# Nanobody Binder Against the Ribosomal Silencing Factor RsfS

## Sequences and site

The target is the ribosomal silencing factor RsfS from the Terrabacteria group, a protein that keeps the two ribosomal subunits from joining.

Target sequence: MTKALRAAAVAEDRRAEDVIILDLRDQTLVTDYFVICTGTSRVQIRAIIEAVAEALADHGPRGLREGDESAQWVLLDHGDVVVHVFGPEARAFYRLERLWAEATVVSR

Starting nanobody sequence: QVQLQESGGGLVQAGGSLRLSCAASGSIGSINIMTWYRQAPGKQREWVATMLTGRFLQYASSVEGRFTLSRDNAKNTVYLQMNSLKPEDTAVYYCNLLDPRGEYWGQGTQVTVSS

Predicted starting complex, target first:
């Protein structure tokens, strides 16, 4: 199971909304995938990012977290997979997936 | 309120280089999106390059390999190094910030590349 698919599944288990995976392998050398999802509250955003971080811990010791729940955008940089958790308003405001419009959305 | 100020534009001959700066005033979050756009007279505004959180960079195909983004976190400033400039790069260059408080634009800086 790819690391990105596992991150997405864990986020869905924690009731994250609008979970998508972007394939960035032909867009950048810095990472391979973004996993983007929405948590409806600060508590849920934290719960999602912590669950994903725990689930990915056995894929290597890399975990740089940026942002926080108060900003409604938290990311976990796990090297070849970067996970983004937004609040609903921040998701709509940033529309991060549109910035990489040429990236392939992975079907699930 | 955040204000953005571009600088570094000017007149340069084809093949030359310029370095644009976009300085943000006020307190901005470490997680943000800074983007350069350009607009030539009579044309639509064109996306040039994007920096997400200071680390994830993307360039338009027309500038890839010639333009480079970088950031000075201490100064809240993003730079666009433009090398191998062509007359087609002539435009007003605008920086844009998406940050938790909103979307902000600079006033623009003119870049003119003579043949």
């Amino acid at each position: 199971m790819t690391k990105a698919l596992r991150a997405a599944a864990v986020a869905e288990d924690r009731r994250a909304e609008d979970v998508i995976i972007l394939d960035l392998r032909d867009q950048t050398l810095v990472t391979d995938y973004f996993v983007i999802c929405t948590g409806t509250s600060r508590v849920q955003i934290r719960a999602i990012i912590e669950a994903v971080a725990e689930a990915l811990a056995d894929h290597g010791p890399r975990g740089l977290r940026e942002g926080d729940e108060s900003a409604q955008w938290v990311l976990l940089d796990h090297g070849d997979v970067v996970v983004h958790v937004f609040g609903p308003e921040a998701r709509a405001f940033y529309r991060l997936e549109r910035l990489w419009a040429e990236a392939t959305v992975v079907s699930r | 309120q955040v204000q953005l100020q571009e600088s570094g534009g000017g007149l340069v001959q084809a093949g030359g280089s310029l370095r644009l700066s976009c300085a943000a005033s006020g307190s901005i979050g470490s997680i943000n999106i800074m983007t350069w756009y350009r607009q030539a007279p009579g044309k639509q505004r064109e996306w040039v390059a994007t920096m997400l959180t200071g680390r994830f960079l993307q360039y338009a195909s027309s500038v890839e390999g010639r333009f480079t983004l970088s950031r000075d976190n201490a100064k809240n400033t993003v730079y666009l190094q433009m090398n191998s400039l062509k007359p087609e790069d002539t435009a007003v260059y605008y920086c844009n910030l998406l940050d938790p408080r909103g979307e902000y634009w600079g006033q623009g800086t003119q870049v003119t590349v003579s043949s």

Every structure here is a computed model, and every effect on binding is a model-based estimate that no experiment has checked. Residues are numbered sequentially along each chain, not by an antibody scheme.

The target site is largely nonpolar. Strand residues F34, W73, L75 and V82 and helix residues A71, F93, Y94, L96 and L99 supply most of the surface, with W100 in a loop beside them. Acidic residues E66, D77 and E102 add negative charge.

All three CDRs of the starting binder reach this site. In CDR1, I31 lies against target G67, W73 and L75, while I33 meets W73 and L99. In CDR2, L52 sits on W73, L96 and W100, R55 pairs with E66 and D77, F56 covers V30, T31, F34 and V82, and Q58 bonds to Q27 and W100. In CDR3, L98 contacts F93 and Y94, and P100 contacts A71.

Each round below applies its swaps to the best design so far.

## Round 1: I31→F + E103→L

Binder I31, in CDR1, packs against target G67, W73 and L75. E103, in CDR3, makes only a marginal contact with F93. The round puts a larger aromatic ring at 31 and replaces the acid at 103 with a nonpolar side chain.

In simulations of the complex, the I31→F + E103→L variant is predicted to bind far less favorably than the best design so far, so the starting design stays in place. The model gives no reliable placement for either new side chain, so the contacts cannot say which swap accounts for the predicted loss.

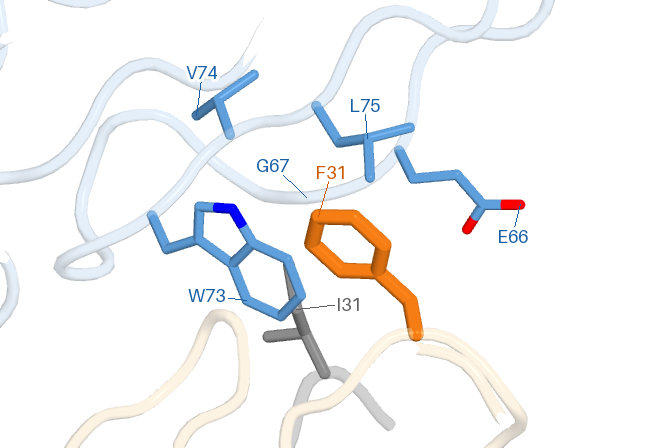
Close-up of I31→F with target residues E66, G67, W73 and L75; the old side chain is gray, the new one orange and the target's residues blue. Dashes in these pictures mark polar contacts in a single prediction; the text goes by what most predictions agree on, which may be fewer bonds.

## Round 2: R55→I

Binder R55, in CDR2, forms salt bridges with target E66 and D77 and also lies against D77. Isoleucine keeps some bulk but carries no charge.

Scored by the model, R55→I gets a verdict of predicted loss, and the starting design is kept. I55 has only a faint contact with D77. I31 gains a contact with E66 and Q58 one with Q27, but L52 loses L96. The likely reason is charge: a nonpolar side chain cannot pair with two acids.

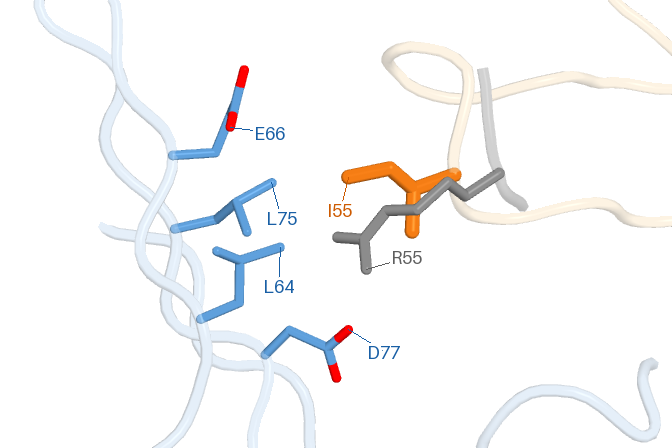
Close-up of R55→I with target residues E66, L75 and D77.

## Round 3: F56→I + D99→F

Binder F56, in CDR2, covers target V30, T31, F34 and V82. D99, in CDR3, lightly touches F93 and Y94. One swap removes an aromatic ring and the other adds one.

For the F56→I + D99→F variant, the predicted binding affinity declines, and the starting design remains the best so far. I56 keeps only slight contact with V30 and V82, while F99 hydrogen-bonds to Y94 through its own backbone. L52 also loses L96 and W100. The smaller side chain at 56 probably covers less nonpolar surface, though the paired swaps leave the blame unassigned.

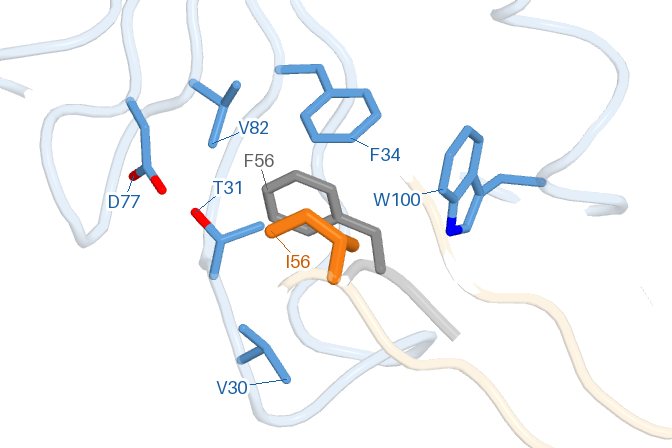
Close-up of F56→I with target residues V30, T31, F34 and V82.

## Round 4: I31→F + L52→F

I31 again starts on target G67, W73 and L75. Its CDR2 neighbor L52 starts on W73, L96 and W100. Both aliphatic side chains become phenylalanine.

The I31→F + L52→F variant is predicted to show weaker binding than the best design so far, so neither swap is carried forward. F52 actually touches more, reaching F34, W73, L96, L99 and W100, and F31 meets G67, A71 and W73. But the binder shifts in the model: R55 loses its salt bridge with D77, and F56 loses V30 and T31. Two added rings may be too bulky to fit without disturbing their neighbors.

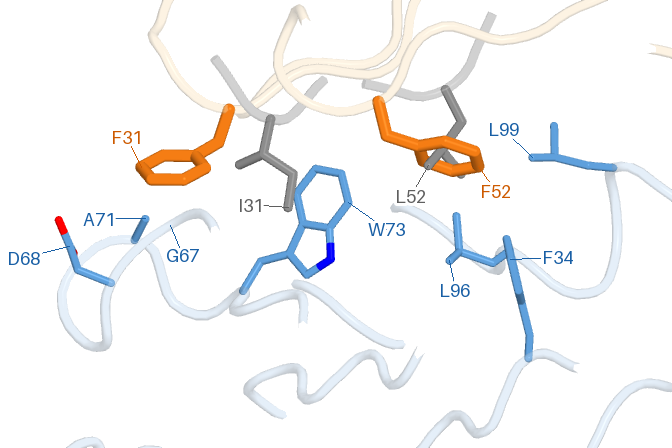
Close-up of I31→F + L52→F with target residues F34, G67, A71, W73, L96 and L99.

## Round 5: I31→A + L52→D

The same two positions change again, from the same starting contacts. Alanine cuts I31 down to a small side chain, and aspartate puts a negative charge where L52 meets W73, L96 and W100.

I31→A + L52→D is predicted to be a large loss for binding, and the starting design still stands. Neither new side chain has a trustworthy modelled position. A charged group facing a nonpolar surface is a plausible cause, but the loss of bulk at 31 could contribute too.

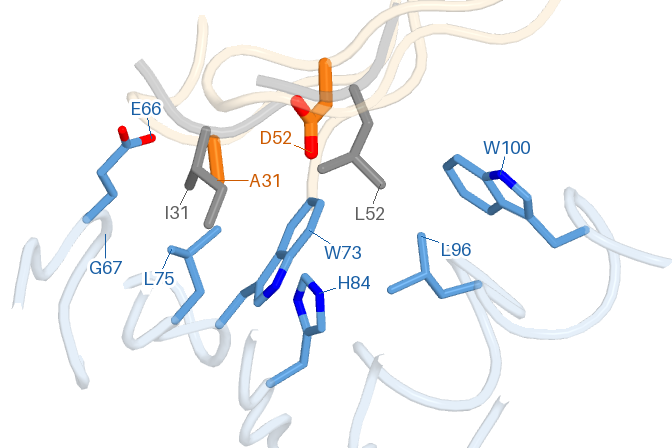
Close-up of I31→A + L52→D, with the variant laid onto the earlier design's pose, showing target residues E66, G67, W73, L75, L96 and W100.

## Round 6: Q58→K

Binder Q58, in CDR2, hydrogen-bonds to target Q27 and W100 and lies against W100. Lysine is longer and positively charged.

Once the Q58→K variant is considered, binding to the target is expected to increase relative to the best design so far, and K58 is carried forward. The hydrogen bonds disappear, but K58 packs against L99 as well as W100, and T53 gains L75. Lysine's long nonpolar stretch probably suits these two residues better than the shorter glutamine does.

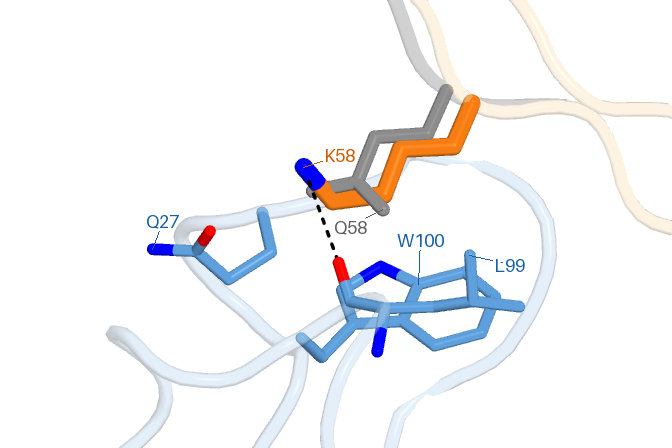
Close-up of Q58→K with target residues Q27, L99 and W100.

## Round 7: L98→M + G102→Y

Binder L98, in CDR3, packs against target F93 and Y94. G102 has a slight contact with F93. Methionine is a modest change in shape; tyrosine adds a large ring where there was no side chain.

In the modelled complex, the L98→M + G102→Y variant is predicted to bind less favorably than the best design so far, so the K58 design is retained. M98 still meets F93 and Y94, and Y102 still only grazes F93. The contacts do not explain the predicted loss.

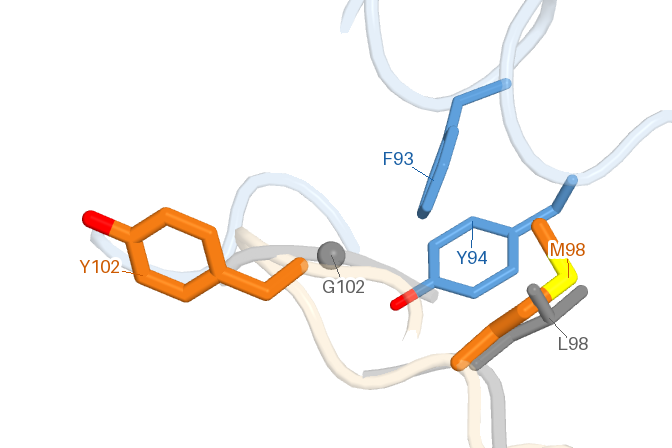
Close-up of L98→M with G102→Y, showing target residues F93 and Y94.

## Round 8: I33→Q + L98→R

In the current design, binder I33 packs against target W73 and Y94, and L98 against F93 and Y94. Both nonpolar side chains give way to polar ones, and arginine adds a positive charge.

Scoring I33→Q + L98→R returns a predicted gain, and both swaps are carried forward. The Q33 side chain hydrogen-bonds to the backbone of Y94 and the R98 side chain to the backbone of F93. Q33 still packs on Y94 but gives up W73, while R98 keeps both of its packing partners. W47 also gains L99. The added polar contacts are the likely benefit, but the round does not separate one swap from the other.

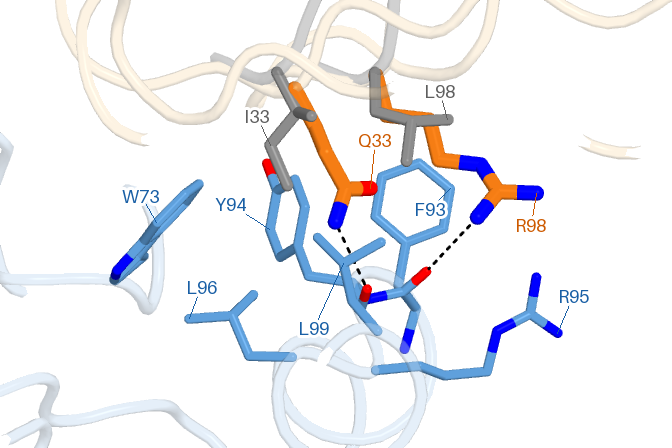
Close-up of I33→Q + L98→R with target residues W73, F93, Y94 and L99.

## Round 9: I31→L + T53→A

Binder I31 now lies against target E66, G67, W73 and L75, and T53 in CDR2 against W73 and L75. Leucine is as large as isoleucine but shaped differently; alanine is smaller than threonine and lacks its hydroxyl.

For the I31→L + T53→A variant, the predicted binding affinity improves, so L31 and A53 join the best design so far. L31 keeps E66, W73 and L75 but loses G67, and A53 only brushes L75. The contact list shrinks, so it does not account for the gain. Leucine may simply fit the patch better, or the smaller residue at 53 may help.

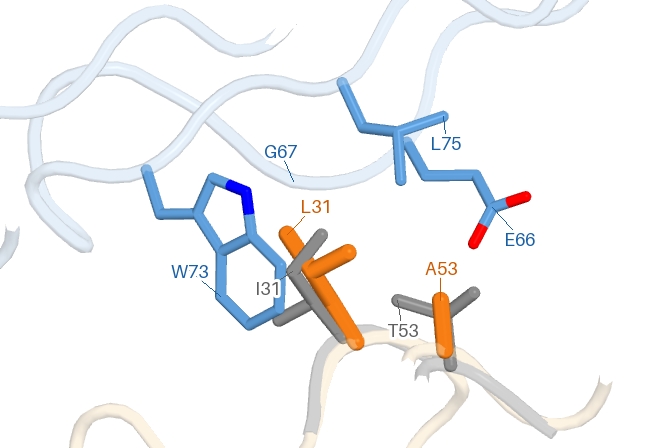
Close-up of I31→L + T53→A with target residues E66, G67, W73 and L75.

## Round 10: L31→K + G102→S

Binder L31 packs against target E66, W73 and L75, and G102 lightly touches F93. Lysine brings a positive charge close to E66, and serine adds a small polar side chain.

The L31→K + G102→S variant is predicted to show far weaker binding than the best design so far, which is left unchanged. K31 does form a salt bridge with E66 and keeps its packing. However, S30 loses its hydrogen bond to E66, Q33 its bond to the backbone of Y94, and L52 its contact with F34. The new salt bridge may not repay those losses, though G102→S could share the blame.

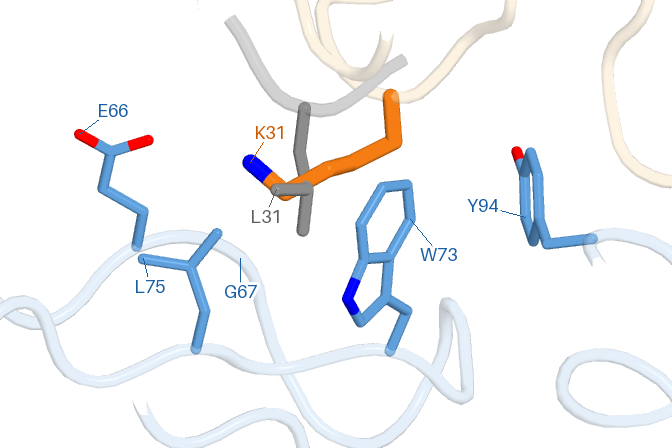
Close-up of L31→K with target residues E66, G67, W73, L75 and Y94.

## Round 11: A53→N

Binder A53 has only a slight contact with target L75. Asparagine is larger and polar.

By prediction, A53→N is a loss for binding, and A53 is kept. N53 packs against W73, and L31 regains G67, so the expected decline comes despite extra contacts. One possible reason is that a polar amide is poorly matched to the nonpolar surface of W73 and L75.

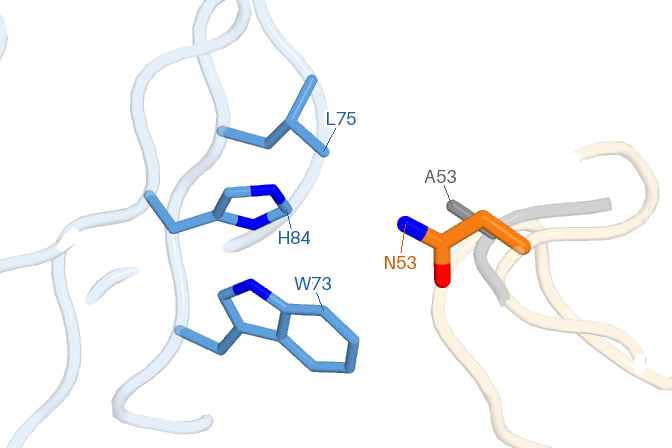
Close-up of A53→N with target residues W73, L75 and H84.

## Round 12: T50→H + G102→S

Binder T50, in CDR2, packs against target L99, and G102 again just meets F93. Histidine puts a larger, polar ring at 50, and serine returns at 102.

Once the T50→H + G102→S variant is considered, binding to the target is expected to decrease sharply relative to the best design so far, so neither swap is kept. H50 still packs on L99, and K58 gains a hydrogen bond to Q27. Against that, W47 loses L99, E103 loses F93 and S30 loses its bond to E66. The bulkier ring may crowd its surroundings, but the paired swap at 102 prevents a firm assignment.

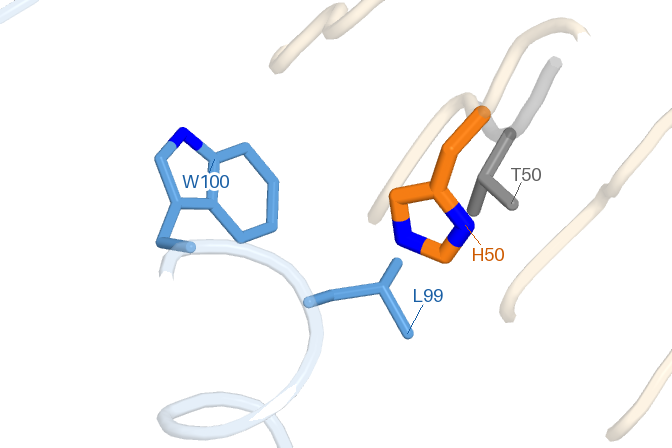
Close-up of T50→H with target residues L99 and W100.

## Round 13: N32→L + L57→I

Both binder residues sit at the margin: N32, in CDR1, slightly touches target W73, and L57, in CDR2, slightly touches W100. The first swap trades a polar side chain for a nonpolar one, and the second changes only the shape.

In simulations, the N32→L + L57→I variant is predicted to bind less favorably than the best design so far, which carries on unchanged. Both marginal contacts survive and L31 gains G67, so the interface offers no clear explanation.

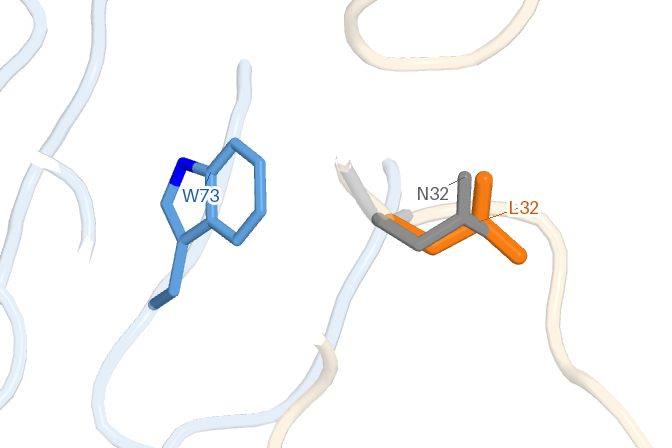
Close-up of N32→L with target residue W73.

## Round 14: S30→T + F56→T

Binder S30, in CDR1, hydrogen-bonds to target E66. F56 packs against V30, T31, F34, V82 and W100. Threonine keeps a hydroxyl at 30 but replaces a large ring at 56.

Scored together, S30→T + F56→T receives a verdict of predicted loss, leaving S30 and F56 in place. T30 retains the bond to E66, whereas T56 keeps only F34 and W100. Lost nonpolar coverage at 56 is the likelier cause, although the swaps were not tested apart.

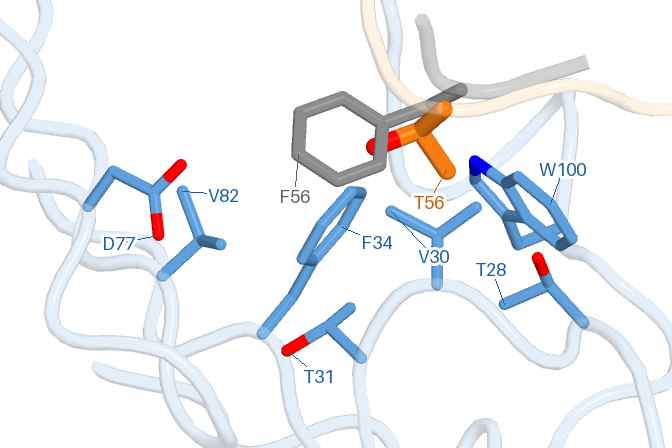
Close-up of F56→T with target residues V30, T31, F34, V82 and W100.

## Round 15: R55→G

Binder R55 still holds its salt bridges with target E66 and D77. Glycine removes the side chain altogether.

For the R55→G variant, the predicted binding affinity declines by a large margin, and R55 stays. G55 has no steady contact with the target. L31 gains G67 and A53 gains W73, but L31 loses L75. Losing the positive charge opposite two acids is the probable reason.

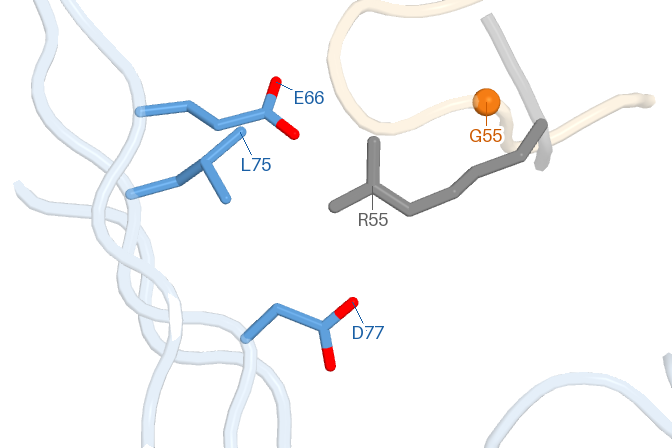
Close-up of R55→G with target residues E66, L75 and D77.

## Round 16: L52→I

Binder L52 packs against target F34, W73, L96 and W100. Isoleucine is equally nonpolar and similar in size.

The L52→I variant is predicted to show binding on par with the best design so far, so L52 is retained. I52 gives up F34 but gains L99, keeping W73, L96 and W100, and K58 adds a hydrogen bond to the backbone of L99. Similar size and polarity probably explain the even result.

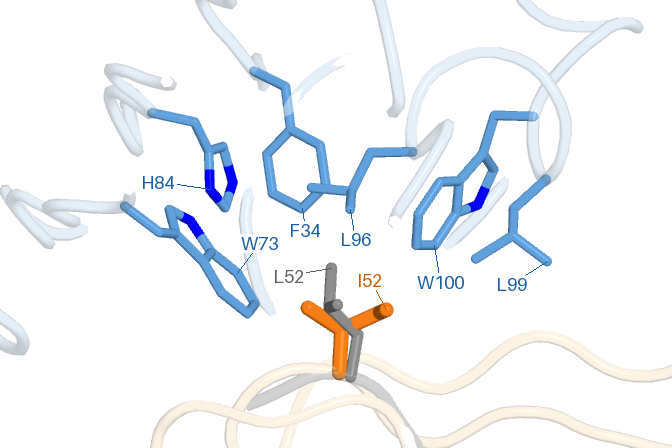
Close-up of L52→I with target residues F34, W73, L96, L99 and W100.

## The final design

The overall best is the design from Round 9. It differs from the start by I31→L, I33→Q, T53→A, Q58→K and L98→R, and its predicted binding is far stronger than the start's.

Final nanobody sequence: QVQLQESGGGLVQAGGSLRLSCAASGSIGSLNQMTWYRQAPGKQREWVATMLAGRFLKYASSVEGRFTLSRDNAKNTVYLQMNSLKPEDTAVYYCNLRDPRGEYWGQGTQVTVSS

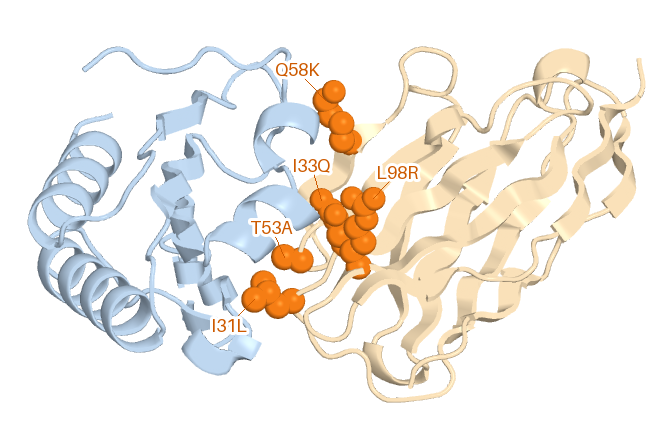
The whole final complex, with the target pale blue, the binder pale orange and the side chains that differ from the start shown as orange spheres.

## What this target wants from a binder

The predictions favor a binder that covers the nonpolar surface and answers the acids at its edge. Position 55 gives the clearest lesson: arginine pairs with target E66 and D77, and both replacements, isoleucine and glycine, each tested alone, are predicted to weaken binding. Position 58 favors lysine over glutamine, also tested alone; in the final model K58 packs on L99 and W100 and forms a salt bridge with E102.

Position 52 wants a medium-sized aliphatic side chain against W73, L96 and W100. Leucine and isoleucine are predicted to serve equally, while phenylalanine and aspartate appear only in losing pairs. Position 31, facing W73 and L75, seems to favor leucine, but every swap there came with another. Position 56 probably needs its large aromatic ring, since isoleucine and threonine both lose contacts in paired variants that are predicted to be worse.

Glutamine at 33 and arginine at 98 are favored as a pair, reaching the backbone of Y94 and F93 while still packing on the target. At 53, small alanine is preferred to asparagine; its advantage over threonine is less certain.

The predictions advise against removing the charge at 55, and against putting an acid at 52 or extra bulk at 31 and 52 together. Changes at 50 and 102 also deserve caution, though their separate effects remain unresolved. More contacts alone are a poor guide: several variants gain some and are still predicted to be worse.